# A minibinder against an archaeal PemK/MazF family toxin

The binder covered a stretch of the target's β-sheet, from Leu36 to Ala44 and Asn74 to Thr78, along with the neighboring helix bearing Lys100, Phe103 and Leu107. The target was an archaeal toxin from a type II toxin-antitoxin system, and the binder a 69-residue miniprotein. All structures and binding changes described here were computed, not measured.

Target sequence: MTMMMPGKKHEFGDVVLVDAQFIDRKESKVRPALVLYSEQGNTAVSAITSNPTRRGIPLTKKEGAVLDSIIKINYLFTIPDSFVIRQLFTVGYQKREMIKSAFLKRLHRKS

Starting binder: DDSETIDALEIDEDGNVVYRIYPNANAEEAKVIRVPASEVLKFIKKMSKSDKPGARALFRTLLKLIEDQ

Modelled complex:
Amino acid sequence: MTMMMPGKKHEFGDVVLVDAQFIDRKESKVRPALVLYSEQGNTAVSAITSNPTRRGIPLTKKEGAVLDSIIKINYLFTIPDSFVIRQLFTVGYQKREMIKSAFLKRLHRKS
Amino acid sequence: DDSETIDALEIDEDGNVVYRIYPNANAEEAKVIRVPASEVLKFIKKMSKSDKPGARALFRTLLKLIEDQ
């Protein structure tokens, strides 16, 4: 199988493999992340963790995850597109709506 | 070079934002900007117009999430 074409724009809901060691040096250098948005050579993502004590939106093996995991909706970061290695799968419509709702609730929790 | 920064954002349970700017992918320390919940929307709108690509992408992401119903 040839390489995935470089420069393809990823869309909200794509789960991709990224080079993310620079964010948390205690985890694997290469790990899954959820794409939120891409613009002008940068991709914003939420981290995905298999740590069962984390709060977030579940992402299951049945959906395509290697391990039952959590999408960390309280934490996002941008990376250059070159740090996106390849797409693994895309979450469904209901999961995408859950993710949007979770971010909205978090941003509306002011005191 | 600003094009090499890594921009990260954390939102706590009360809606306060911690925005971290790492000067490069290998940096262990970041510039930290703390934004109280009451000022977050204004800050997002301001930073969505930033001339720094990483910051602009990050904050436009948040703006789109807020505005998408």
């Amino acid at each position: 199988m040839t390489m995935m074409m470089p420069g393809k724009k990823h869309e909200f809901g794509d789960v991709v493999l990224v080079d993310a060691q620079f964010i948390d040096r205690k985890e694997s250098k290469v790990r899954p992340a959820l794409v939120l948005y891409s613009e002008q050579g940068n991709t914003a993502v939420s981290a995905i963790t298999s740590n069962p004590t984390r709060r977030g939106i579940p992402l299951t093996k049945k959906e395509g995850a290697v391990l039952d995991s959590i999408i960390k909706i309280n934490y996002l970061f941008t990376i250059p597109d070159s740090f996106v290695i390849r797409q693994l799968f895309t979450v469904g419509y209901q999961k995408r709506e859950m993710i949007k709702s979770a971010f909205l609730k978090r941003l509306h929790r002011k005191s | 070079d600003d094009s090499e920064t890594i921009d990260a954002l954390e939102i706590d349970e009360d809606g306060n934002v911690v925005y971290r700017i790492y000067p490069n992918a290998n940096a262990e320390e970041a510039k930290v900007i703390r934004v109280p919940a009451s000022e977050v929307l204004k800050f997002i709108k301001k930073m969505s117009k930033s001339d720094k690509p990483g910051a602009r992408a990050l904050f436009r992401t948040l703006l789109k999430l807020i505005e998408d119903q």

At the start, the binder's first strand paired with target residues 74 to 78, and its second helix lay across the sheet. Every change below was made to the binder, building on the best design so far, called the current lead.

## The second helix against the target's sheet

In the presence of L9V, A57V and K64R, predicted binding appeared enhanced. Binder Ala57 had only grazed the target, whereas valine packed against target Asn42 and Thr78. Binder Val9 still paired with target Leu76, and binder Arg64 still rested on target Tyr37, although binder Arg56 lost its salt bridge. Better filling at 57 was a plausible cause, but was not isolated. This design became the current lead.

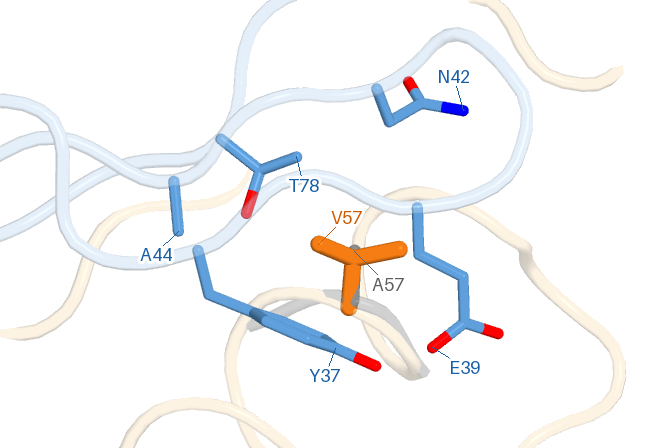
A57V beside target Asn42 and Thr78, with the old side chain gray, the new one orange and target residues blue. Dashes in these pictures mark polar contacts in a single prediction; the discussion ignores those that don't recur across predictions.

G54H, V57M and R60Y likely made the binder looser than the current lead. Binder Met57 reached more of the target, from Tyr37 to Thr43, and binder His54 hydrogen-bonded to target Asn42. However, tyrosine at 60 gave up arginine's salt bridge to target Glu39, a loss that may have outweighed the wider contact.

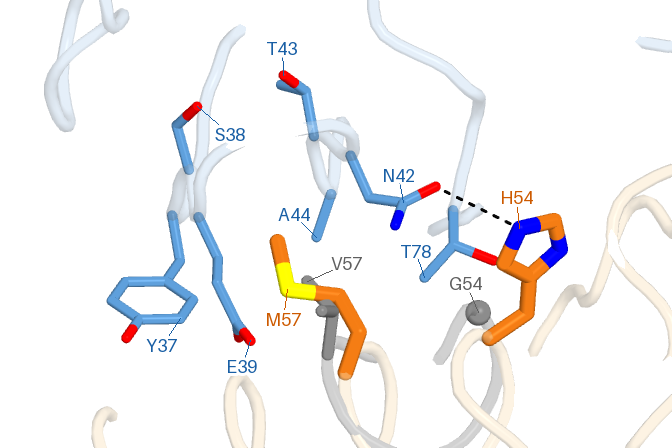
V57M and G54H near target Tyr37, Glu39, Asn42 and Thr78.

In silico, the affinity of the A27V, V57A and L58R design fell sharply, and no reliable bound arrangement emerged. Binder Leu58 had lain against target Leu76 and Phe77, a greasy spot probably ill suited to arginine's charge. The design also undid the larger side chain at 57.

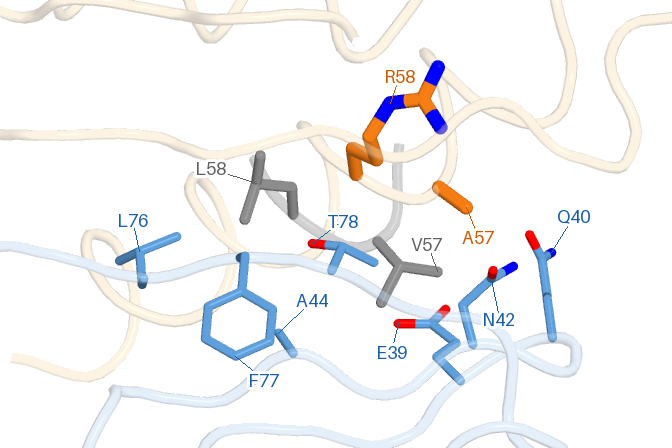
L58R and V57A near target Asn42, Leu76, Phe77 and Thr78.

With A37G, V57Y and R64Q, modelled binding appeared greatly diminished. Binder Tyr57 reached target Glu39 and Gln40 but no longer packed on Thr78, while binder Gln64 lost hold of target Tyr37. The ring may have been too bulky, and glycine may have weakened the binder's first helix.

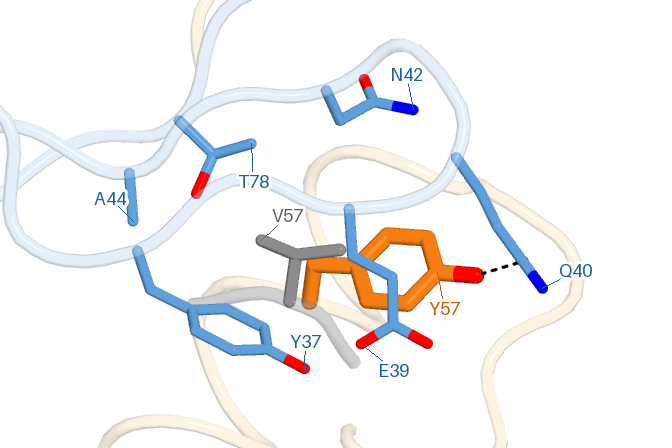
V57Y among target Glu39, Gln40, Asn42 and Thr78.

D12N, R56I and T61N were predicted to make a far looser binder, with no dependable placement on the target. Binder Asp12 and Arg56 had been marginal contacts, but binder Thr61 had nestled against target Leu36, Tyr37 and Ala44. The more polar asparagine probably suited that site poorly.

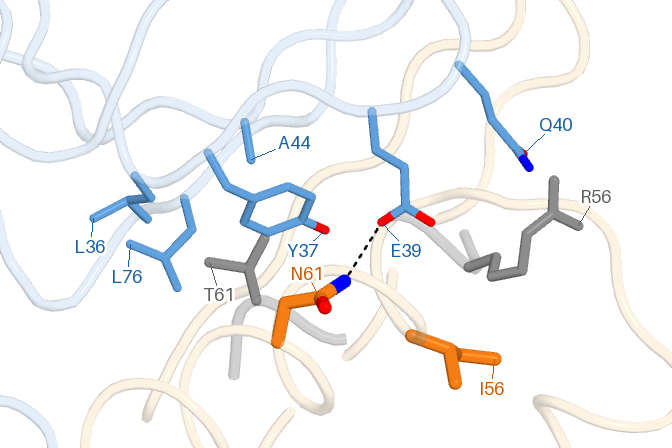
T61N and R56I near target Leu36, Tyr37, Glu39 and Ala44.

## The paired strand and nearby contacts

The computed affinity of the D7H design was on par with the current lead. Histidine kept the backbone hydrogen bond to target Thr78, as expected for a contact that does not use the side chain. The change was not carried forward.

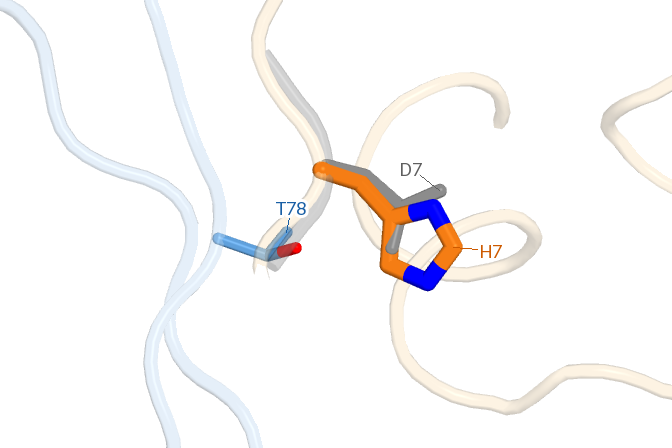
D7H beside target Thr78.

In the presence of Y22W, R56E and L58N, predicted binding appeared much weaker, and the complex could not be modelled with confidence. Asparagine removed the binder's hydrophobic cover for target Leu76 and Phe77, while glutamate put a like charge near target Glu39. Either could have hurt.

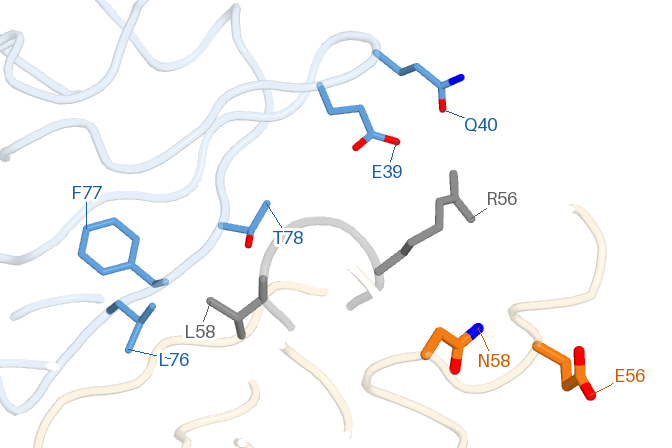
L58N and R56E, laid onto the earlier design's pose, near target Glu39, Leu76 and Phe77.

Y22F likely left the binder neither tighter nor looser. Binder Tyr22 had only brushed target Phe22 and Arg25, and phenylalanine made no lasting contact, so the hydroxyl seemed dispensable. The current lead stood.

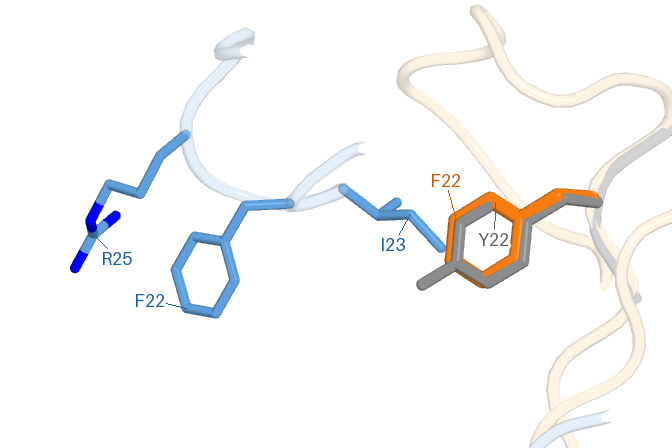
Binder Y22F near target Phe22 and Arg25.

In silico, affinity declined steeply for I11Q, E13Q and A37Y, which yielded no trustworthy complex. Binder Ile11 had packed against target Arg106 and Leu107, and binder Glu13 had formed a salt bridge with target Arg55. The glutamines took away both a hydrophobic anchor and a charge, and their effects could not be separated.

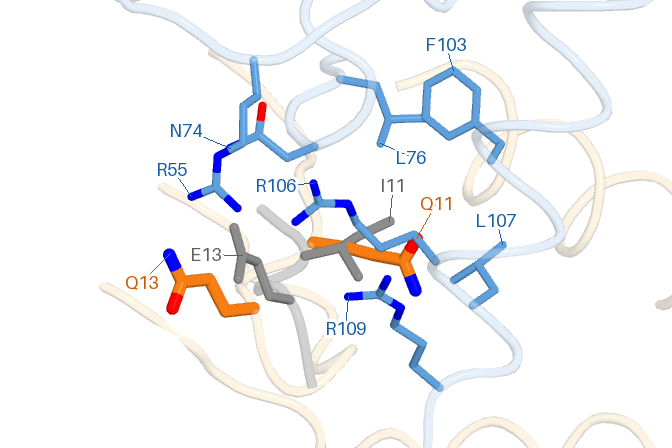
I11Q and E13Q, laid onto the earlier design's pose, near target Arg55, Arg106 and Leu107.

With D7H, V9I and K42A, modelled binding appeared unaffected. Binder His7 and Ile9 preserved the backbone pairing with target Thr78 and Leu76, although isoleucine lost valine's side-chain packing. Binder position 42 stayed clear of the target. None of these changes was kept.

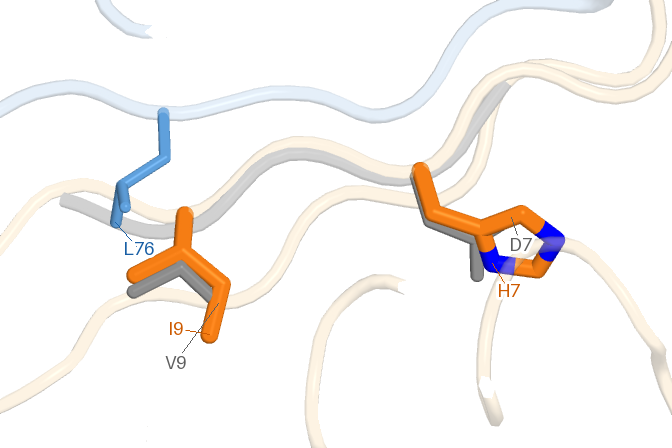
V9I and D7H, shown with target Leu76.

## The helix face and flanking loops

I6V, L58Y and T61S were expected to loosen binding greatly, and no convincing bound pose was found. Valine shortened the side chain that had met target Phe22, and serine removed a methyl group facing target Leu36 and Ala44. Tyrosine may also have crowded target Leu76 and Phe77. Like the earlier replacements of binder Leu58, this one came with other changes.

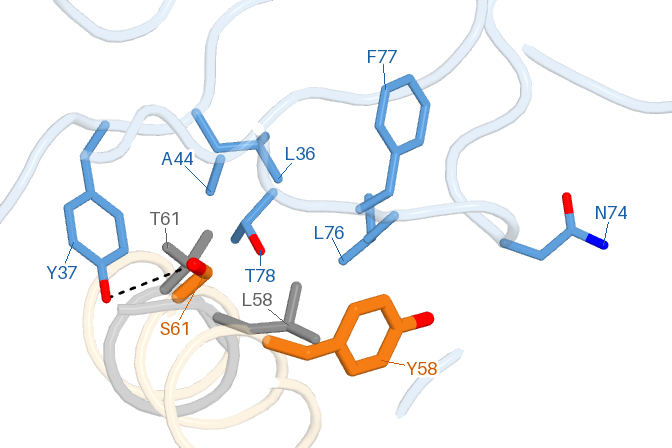
L58Y and T61S near target Leu36, Ala44, Leu76 and Phe77.

The A25V design's computed affinity matched that of the current lead. Valine in this binder loop touched target Phe83 as alanine had, so the extra bulk found no new partner. Alanine was retained.

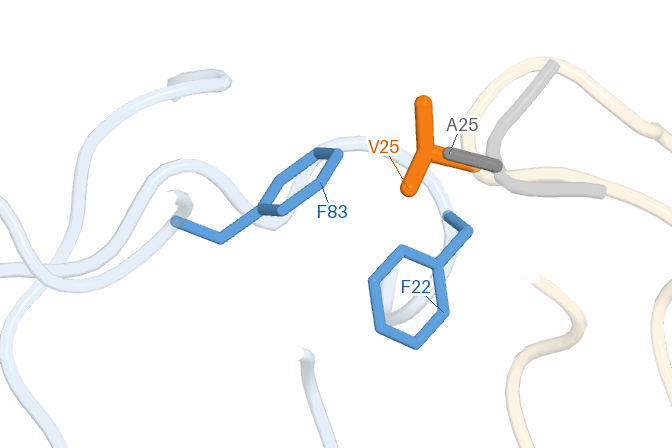
A25V near target Phe22 and Phe83.

In the presence of R64Q alone, predicted binding appeared unchanged. Glutamine lay against target Tyr37 as arginine had, suggesting that the contact needed no positive charge. The steep decline with A37G, V57Y and R64Q therefore probably owed more to the other two changes. Arginine stayed in the current lead.

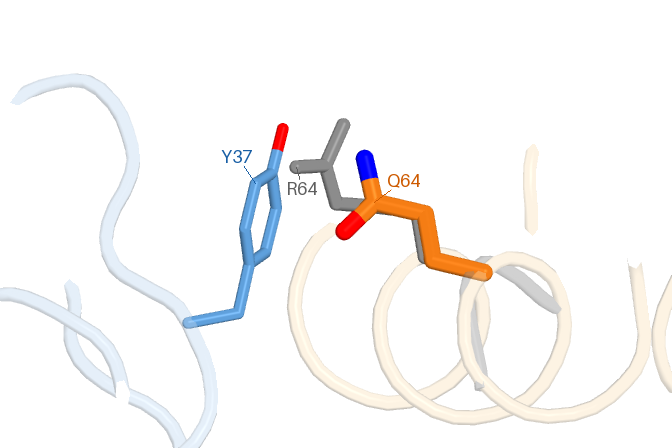
R64Q against target Tyr37.

A27Q, T61Y and I66M likely made a looser binder. Binder Tyr61 kept target Leu36 and Tyr37 and reached Leu76, but lost Ala44, perhaps fitting less snugly than threonine. Binder Gln27 dropped a backbone hydrogen bond to target Arg25, while binder Met66 still met target Leu107.

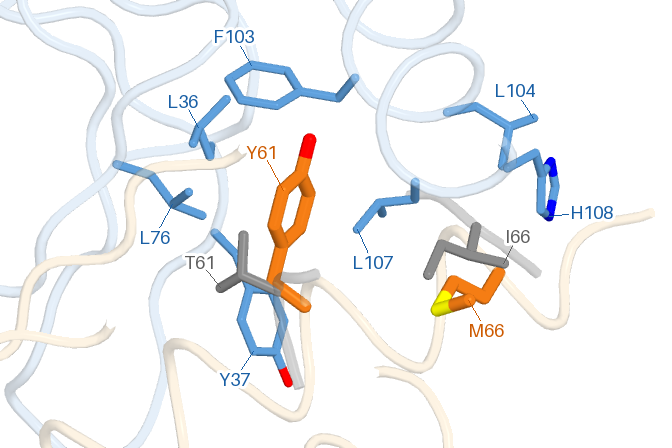
T61Y and I66M near target Leu36, Tyr37, Leu76 and Leu107.

In silico, the G15K, P53G and L62V design lost much of its affinity and had no well-defined position on the target. Binder Leu62 had packed on target Leu76, which the shorter valine might not reach. Binder Gly15 and Pro53 had hardly met the target, but replacing them could have disturbed the fold.

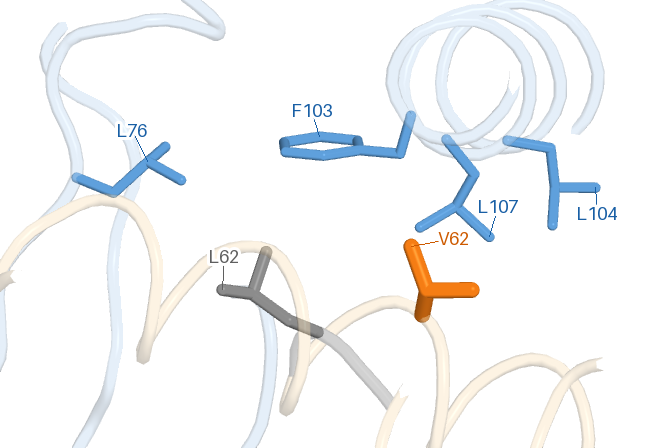
L62V near target Leu76, Phe103 and Leu107.

With A8G, A25M and R60G, modelled binding appeared diminished. Binder Met25 added contact with target Ala20, but glycine at 8 lost most of the packing on target Tyr75 and Phe77, and glycine at 60 lost the salt bridge to target Glu39. Both designs that replaced binder Arg60 had thus declined, though neither isolated it.

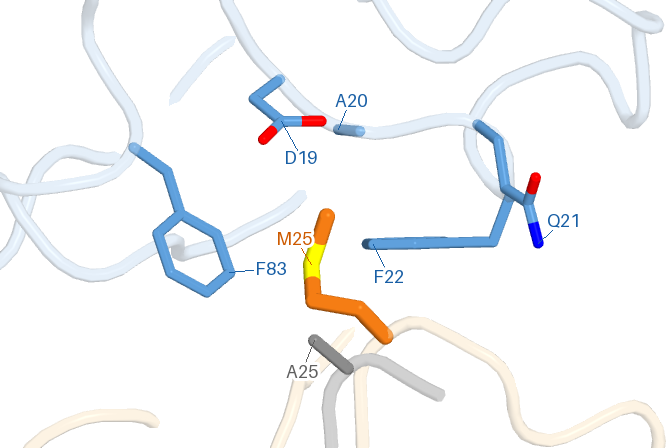
A25M near target Ala20, Phe22 and Phe83.

L65F was predicted to make the binder tighter than the current lead. Binder Leu65 had touched target Lys100 and Phe103. Phenylalanine kept these and also reached target Phe12, Leu36 and Leu104, apparently filling a hydrophobic pocket that leucine had left partly empty. As the sole change it could take the credit, and this design became the current lead.

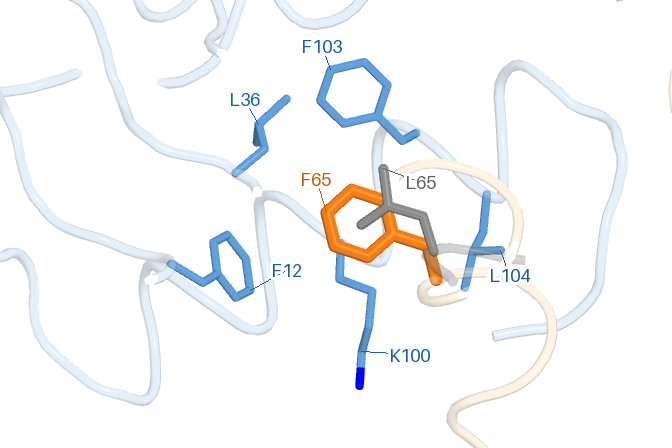
L65F among target Phe12, Leu36, Lys100, Phe103 and Leu104.

The computed affinity of the A25P design was level with the new lead. Proline kept target Phe83 and gained a backbone hydrogen bond to target Arg25, but lost target Phe22. Elsewhere, the salt bridge from binder Glu13 to target Arg55 disappeared. With no net gain, the change was set aside.

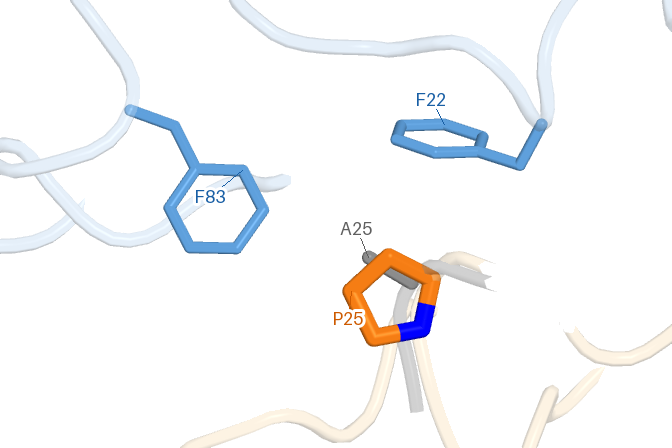
A25P near target Phe22 and Phe83.

## The whole interface

The best design carried L9V, A57V, K64R and L65F. It was predicted to bind far better than the starting binder, through a confidently modelled interface.

Final binder: DDSETIDAVEIDEDGNVVYRIYPNANAEEAKVIRVPASEVLKFIKKMSKSDKPGARVLFRTLLRFIEDQ

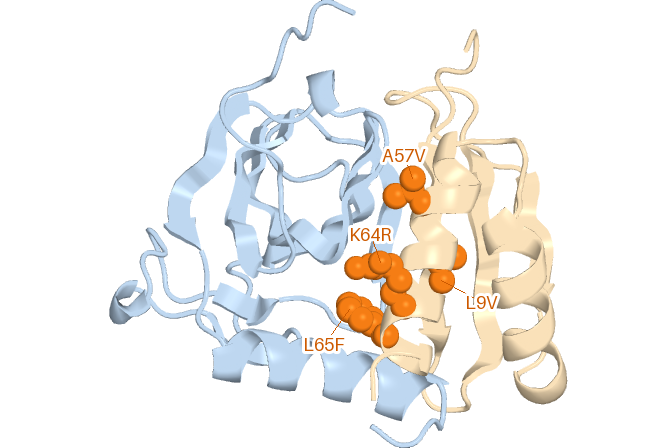
The final complex, with the target pale blue, the binder pale orange and side chains that differ from the start as orange spheres.

The predictions favored a binder strand paired with target Asn74, Leu76 and Thr78 through the backbone at positions 11, 9 and 7. Side chains at 7 and 9 had some freedom, while the preferred designs kept a hydrophobic Ile11 against target Leu107 and a small Ala8 against target Tyr75 and Phe77.

On the binder's second helix, the clearest preference was for an aromatic ring at 65, in the pocket around target Phe12, Leu36 and Phe103. Less directly, the predictions favored compact valine at 57, leucines at 58 and 62 over target Leu76, threonine at 61, and arginine at 60 opposite target Glu39. Binder positions 22, 25 and 64 tolerated the single changes tried, without benefit.

The features to avoid, all inferred from combined changes, were polar or charged replacements at binder positions 11 and 58, bulky rings at 57, 58 and 61, asparagine at 61, and shortened side chains at 8, 60, 61 and 62.